# Side-chain replacements in a minibinder against an ATP-cone domain

The target was the ATP-cone domain of the anaerobic ribonucleoside-triphosphate reductase from Escherichia coli. The site was largely helical, with contributions from strands and loops, and contained both nonpolar and charged side chains.

Target sequence: PHVMKRDGCKVPFKSERIKEAILRAAKAAEVDDADYCATVAAVVSEQMQGRNQVDINEIQTAVENQLMSGPYKQLARAYIEYRHDRDIER

Starting minibinder, 92 residues: SEFERAVRELKNAVDRIERALDRRRRYRREGRSRRELERVKREVARDGREFERKLDRYLAVKRRTGRRGPASLSRVKFAIIARAIRWILLYD

In silico complex, binder last:
Amino acid sequence: PHVMKRDGCKVPFKSERIKEAILRAAKAAEVDDADYCATVAAVVSEQMQGRNQVDINEIQTAVENQLMSGPYKQLARAYIEYRHDRDIER
Amino acid sequence: SEFERAVRELKNAVDRIERALDRRRRYRREGRSRRELERVKREVARDGREFERKLDRYLAVKRRTGRRGPASLSRVKFAIIARAIRWILLYD
């Protein structure tokens, strides 16, 4: 699938980049669980596979939903609080 | 000490990346030109790499020494910054 950026450009969906982003945030929150981070990225990637195009906000929502259902509340907070700042700016 | 140096360096890196992120938010809100927005994105990339390096060093030293960091260096704050850096560079 392709990701629709805010400027209208399309880029390939890159699940490895999503995993890396989750891992960095987890490391920053002192969550030492690389397998969990890979699982979240894989679940989000599967949700996108049947899609021709995916908006960046859909990817962010999918990651947030997975983290909220998981065991690491500090990591979920970081994703939700960042999204709130971005939404205010919109 | 090694830990105190790691704390100081991380605080400096946090200050720099927070300023870059704030500038980007302001530029977007003000409708600045594409050239200006690309410049602040490059600043986020530069300061973000520095932040990630200093955080990695700090966490390694903290784990090794068992010391507690100052309250101003919270894990949630670091995770917010880390997410912001990676999502901006990935999709903006």

All structures were computed, and every change in binding reflects a model's assessment of the predicted interface, not a measurement. Each candidate was made from, and compared with, the best design so far.

## 1. A84W

What A84W produced was weaker predicted binding. Ala84, in binder helix 3, had only grazed target Tyr82, whereas tryptophan lay against target Tyr82, Asp85 and Glu89. Meanwhile, binder Arg25 lost its packing and salt bridge with target Glu89, and binder Glu52 lost a backbone hydrogen bond with target Arg24. Accommodating the large ring may have cost more than it contributed, and alanine was retained.

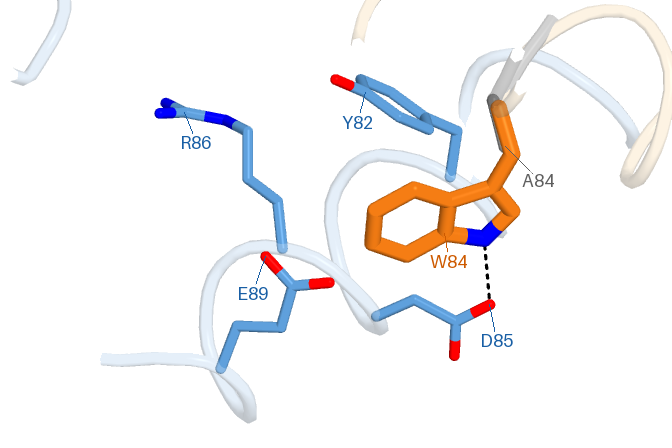
A84W beside target Tyr82, Asp85 and Glu89, with the old side chain in gray, the new one in orange and target residues in blue. Only one of the repeated predictions is pictured each time, with dashes for its possible hydrogen bonds; the text goes by what most predictions agree on, which may be fewer bonds.

## 2. Y91N

As a result of Y91N, predicted affinity fell sharply. Tyr91, at the end of binder helix 3, had rested on a hydrophobic patch formed by target Val3, Val11, Ile18 and Ile56. With asparagine, the binder could not be placed reliably on the target. A short, polar amide probably could not cover this patch as the aromatic ring had.

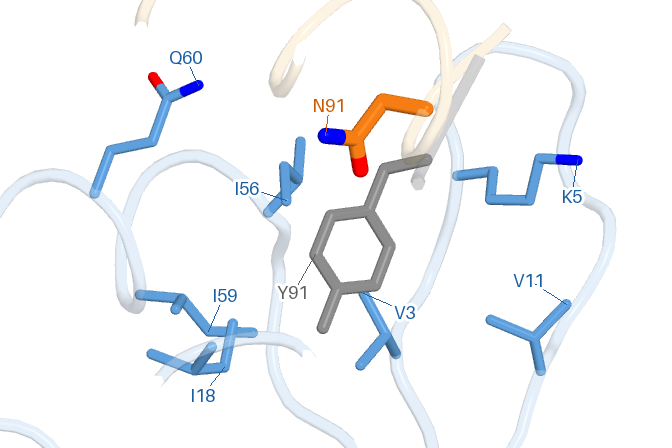
Y91N, overlaid on the earlier design's pose, with target Val3, Val11, Ile18 and Ile56.

## 3. W87N/Y91H/D92K

Introduced into the best design so far, W87N/Y91H/D92K produced a large loss in modelled binding. Binder Trp87, one helical turn from Tyr91, had contacted target Ile18, Ile56, Ile59 and Gln60, while the binder's terminal Asp92 had only brushed target Lys5. No dependable complex was predicted. Replacing both large aromatics plausibly removed much of the hydrophobic packing, although the individual effects could not be separated.

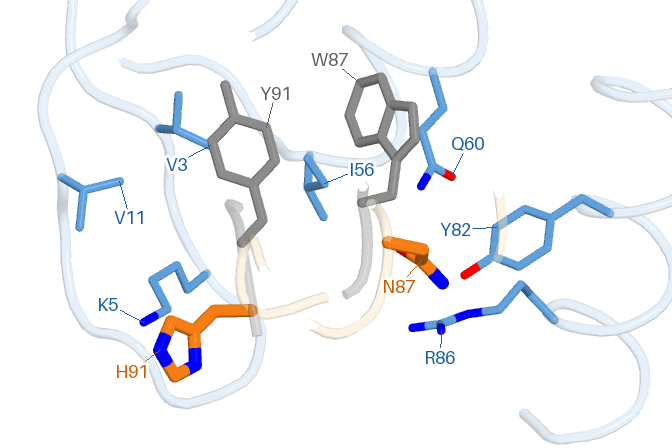
W87N/Y91H, superimposed on the earlier design's pose, with target Val3, Val11, Ile56 and Gln60.

## 4. E52W/L55V/Y91M

Within the binder, E52W/L55V/Y91M greatly decreased computed affinity. In binder helix 2, Glu52 had formed a salt bridge with target Arg24, and Leu55 had leaned on target Ala28. The candidate gave up that charge, shortened the leucine and exchanged the Tyr91 ring for a flexible chain. Its position on the target was uncertain, and any of these replacements could have contributed.

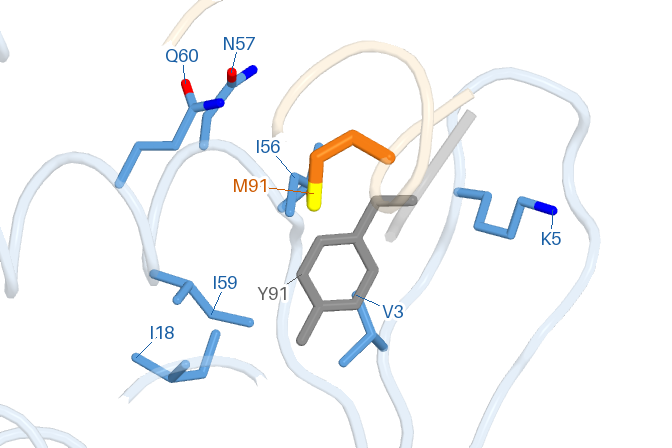
Y91M, laid onto the earlier design's pose, with target Val3, Ile18, Ile56 and Ile59.

## 5. L59E/A79I/Y91K

The predicted binding verdict on L59E/A79I/Y91K was much worse. Leu59, in binder helix 2, had lain against target Lys27 and Glu30, and Ala79, in helix 3, had lightly touched target Ala25, Ala28, Ala29 and Ala78. No reliable arrangement emerged. Repulsion from target Glu30, crowding against the alanines and a lysine charge on the hydrophobic patch were all possible causes.

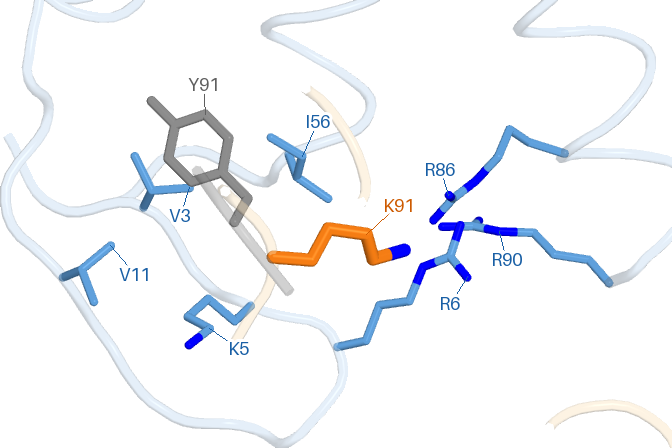
Y91K, overlaid on the earlier design's pose, with target Val3, Lys5, Val11 and Ile56.

## 6. Y91D

What Y91D produced was far weaker predicted binding. The tyrosine's packing against target Val3, Val11, Ile18 and Ile56 gave way to a poorly defined complex. Aspartate is short and costly to remove from water, so it was probably ill suited to these nonpolar neighbours. The starting sequence remained the best design so far.

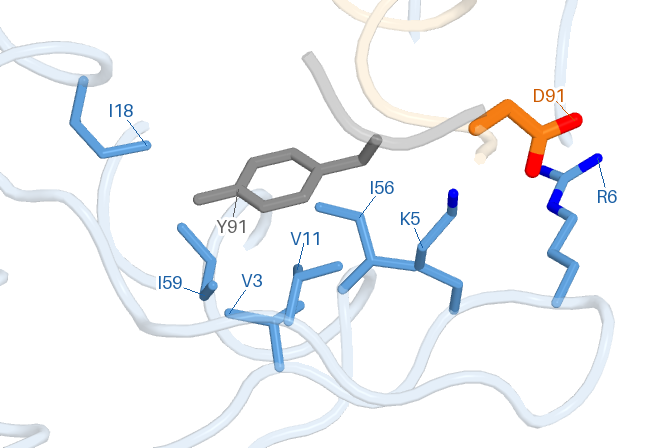
Y91D, superimposed on the earlier design's pose, with target Val3, Val11, Ile18 and Ile56.

## 7. I80K

As a result of I80K, predicted affinity increased. Ile80, in binder helix 3, had contacted target Ala78; lysine instead lay along target Glu81 and formed a salt bridge with target Asp85. Its long chain and positive tip appeared to suit this acidic stretch of helix, even though binder Arg25 lost its salt bridge to target Glu89. I80K was carried forward.

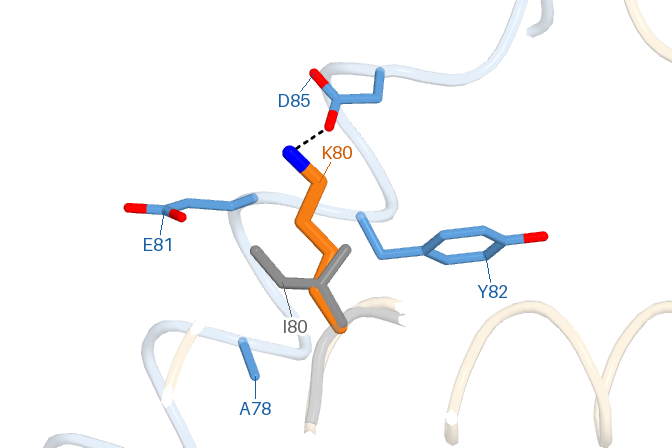
I80K with target Ala78, Glu81, Tyr82 and Asp85.

## 8. R29K

Introduced into the best design so far, R29K produced essentially no net change in modelled binding. Arg29, in binder helix 1, had made no consistent contact with the target, and lysine only skimmed target Glu89. Exchanging one positive side chain for another at the periphery seemed to matter little, and the replacement was not kept.

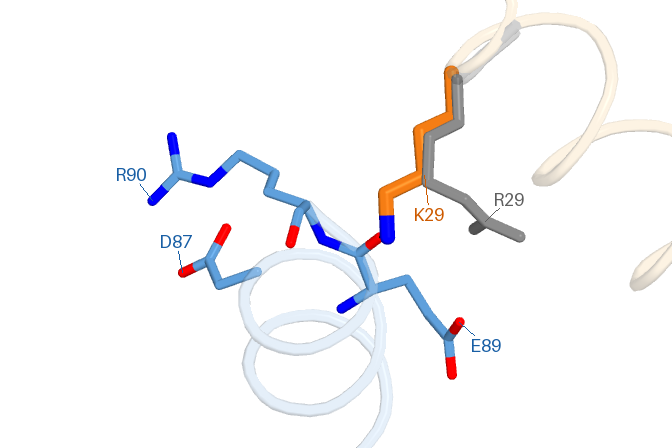
R29K with target Asp87, Glu89 and Arg90.

## 9. D56M

Within the binder, D56M markedly decreased computed affinity. Asp56, in binder helix 2, had formed salt bridges with target Arg24 and Lys27. Methionine has no charge to pair with either, which probably explains why the candidate had no well-defined placement.

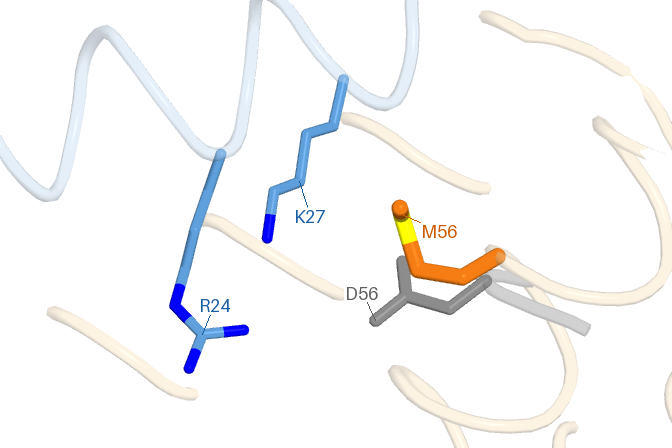
D56M with target Arg24 and Lys27.

## 10. D56Q

For D56Q, the verdict was a steep decline in predicted binding. Glutamine could in principle hydrogen-bond to target Arg24 and Lys27, the aspartate's former partners, yet the complex was again uncertain. Together with D56M, this suggested that the position needed a negative charge, aspartate's short reach, or both. Binder Asp56 was retained.

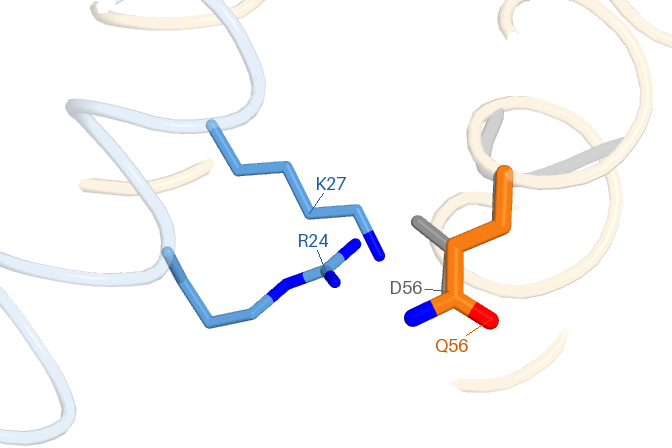
D56Q, laid onto the earlier design's pose, with target Arg24 and Lys27.

## 11. Y91E

What Y91E produced was much weaker modelled binding. No trustworthy arrangement replaced the tyrosine's contacts with the target's valines and isoleucines. Glutamate reaches farther than aspartate, but it presumably posed the same problem by offering a charge to a hydrophobic surface.

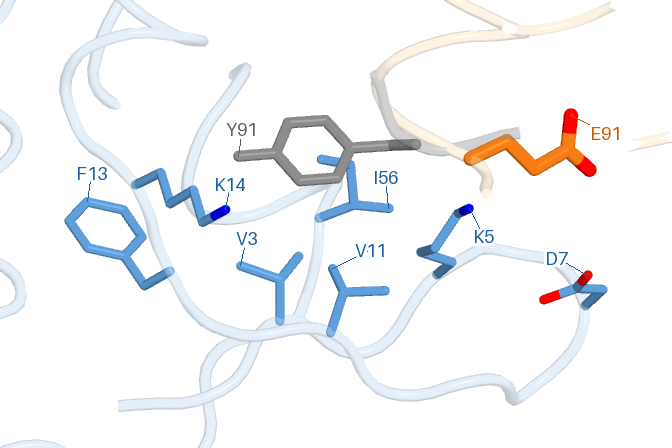
Y91E with target Val3, Lys5, Val11 and Ile56.

## 12. R28W

As a result of R28W, predicted affinity dropped steeply. Arg28, in binder helix 1, had sat close to target Arg6, so removing its charge might have been expected to relieve repulsion. Instead, the binder could no longer be positioned with confidence. The contacts did not explain this result, and arginine was retained.

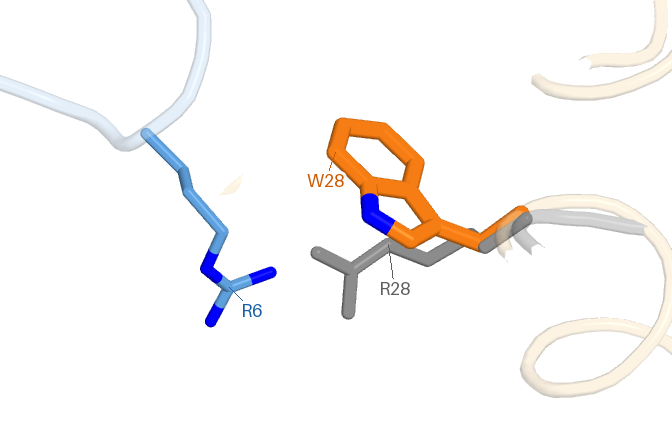
R28W, overlaid on the earlier design's pose, with target Arg6.

## 13. R25Y

Introduced into the best design so far, R25Y produced a large gain in predicted binding. Arg25, in binder helix 1, had no persistent target contact by this stage, whereas tyrosine settled against target Arg86. An aromatic ring can lie favorably along an arginine without the repulsion of a second positive charge, which may account for part of the gain.

Elsewhere, binder Arg24 gained a salt bridge to target Glu89, binder Arg83 a hydrogen bond to target Gln60, and binder Trp87 packing against target Tyr79. Binder Tyr91 lost its packing against target Val11. R25Y was carried forward alongside I80K.

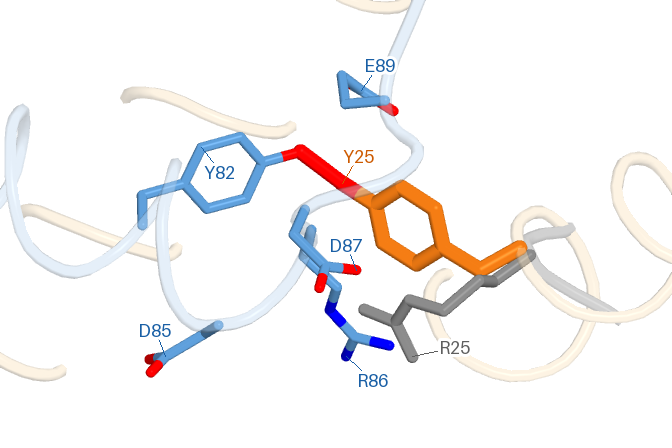
R25Y with target Tyr82, Asp85, Arg86 and Glu89.

## 14. L90N

Within the binder, L90N strongly decreased modelled affinity. Leu90, in binder helix 3, had rested against target Arg17, and with asparagine no convincing complex was obtained. The short amide may have offered too little hydrocarbon for packing, and asparagine is also less favorable in a helix. Leucine was retained.

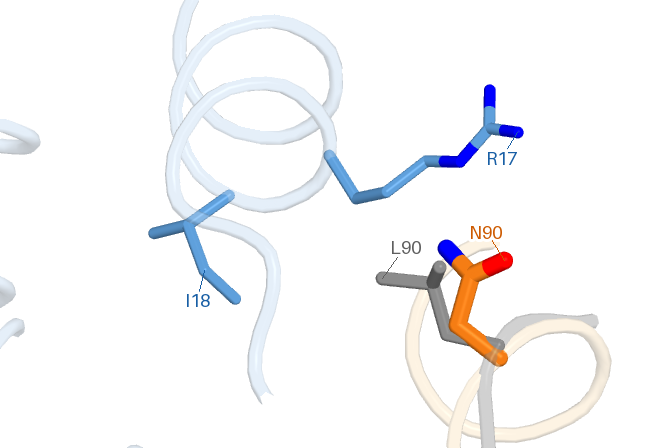
L90N, superimposed on the earlier design's pose, with target Arg17 and Ile18.

## 15. F78L/R83I/R86D

The verdict on F78L/R83I/R86D, all in binder helix 3, was improved predicted binding. Binder Arg86 had pressed against the like-charged target Arg24; aspartate formed a salt bridge with it and kept the contact with target Ala21. At binder position 83, isoleucine gave up arginine's polar links to target Gln60 and Glu64, preserved packing against target Tyr79 and Tyr82, and added target Ala25 and Ala78. Binder Leu78 only grazed target Ala28, where phenylalanine had made fuller contact.

The surrounding contacts also shifted. Binder Glu52 moved its salt bridge from target Arg24 to Lys27, and binder Arg75 and Ala79 gained packing against target Gln74 and Ala29, respectively. The binder's own Arg24 lost both its salt bridge to target Glu89 and its proximity to target Arg6. Better charge matching and nonpolar packing were plausible explanations, but no replacement was tested alone. All three were carried forward.

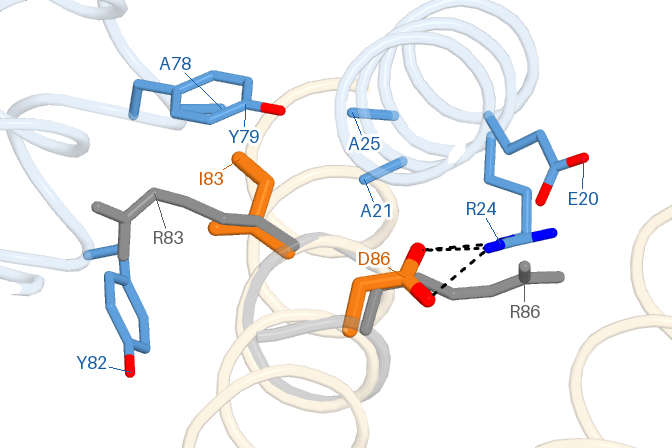
R83I/R86D with target Ala21, Arg24, Ala25, Ala78, Tyr79 and Tyr82.

## 16. D92N

What D92N produced was practically unaltered predicted binding. The binder's terminal Asp92 had by now formed a salt bridge with target Arg6, whereas asparagine lay against target Lys5. A salt bridge at a probably mobile chain end may have been worth little more than the new contact. The replacement was not kept.

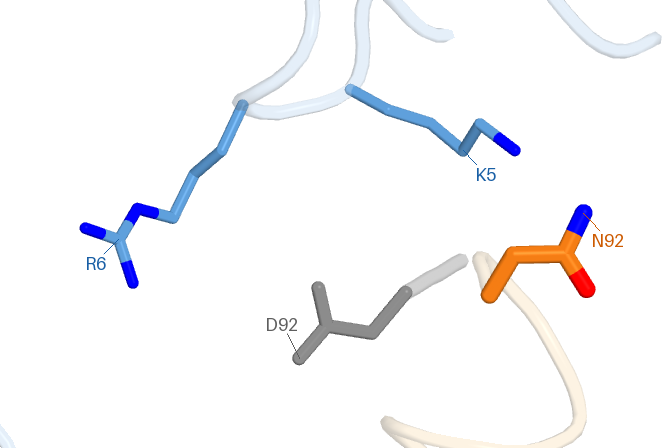
D92N with target Lys5 and Arg6.

## 17. L90Q

With L90Q, computed affinity held about level. Glutamine preserved leucine's packing against target Arg17 and added a hydrogen bond to its backbone, while packing was lost between binder Glu52 and target Arg24 and between binder Trp87 and target Ile18. The contrast with L90N suggested that polarity was tolerated here, given sufficient length or compatibility with the helix. Leucine was retained.

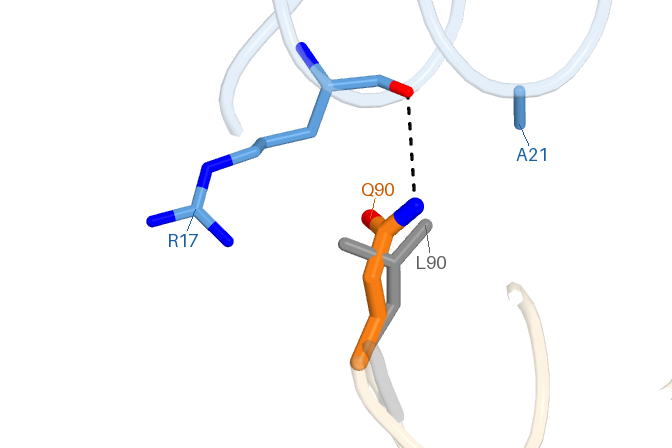
L90Q with target Arg17 and Ala21.

## Final design and preferences of the target

The best design overall was candidate 15, which carried R25Y/F78L/I80K/R83I/R86D. Its interface was modelled with confidence, and its predicted binding was far better than that of the starting design.

Final sequence: SEFERAVRELKNAVDRIERALDRRYRYRREGRSRRELERVKREVARDGREFERKLDRYLAVKRRTGRRGPASLSRVKLAKIAIAIDWILLYD

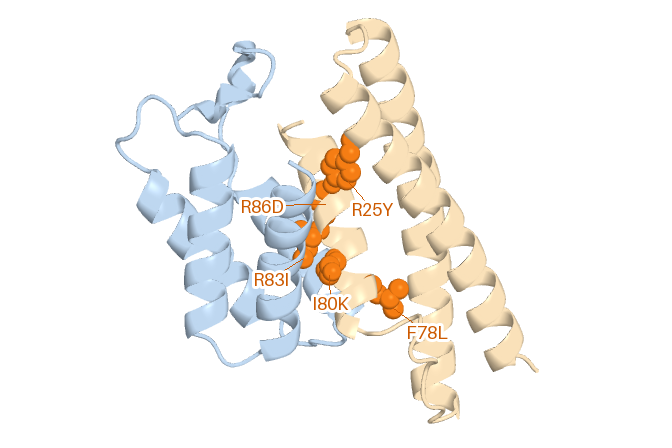
The whole final complex, with the target in pale blue, the binder in pale orange and the side chains that differ from the start as orange spheres.

The predictions favored a nonpolar core along binder helix 3. Tyr91 covered target Val3, Val11, Ile18, Ile56 and Ile59, Trp87 spanned the same isoleucines and target Tyr79 and Tyr82, and Ile83 met those tyrosines and nearby alanines. Support was strongest for Tyr91, since positions 83 and 87 were changed only in combinations. On binder helix 1, tyrosine was strongly preferred to arginine at position 25, where it lay against target Arg86 and, in the final model, hydrogen-bonded to target Tyr82.

Around this core, the predictions favored complementary charges: binder Lys80 toward target Glu81 and Asp85, and binder Asp56 toward the basic patch of target Arg24 and Lys27. Binder Asp86 fitted the same pattern, although its effect was not isolated. Binder position 90 accepted leucine or glutamine, and positions 29 and 92 tolerated conservative replacements. The binder changes to avoid, according to the predictions, were small polar or charged residues at 91, neutral replacements at 56, asparagine at 90, and tryptophan at 28 or 84.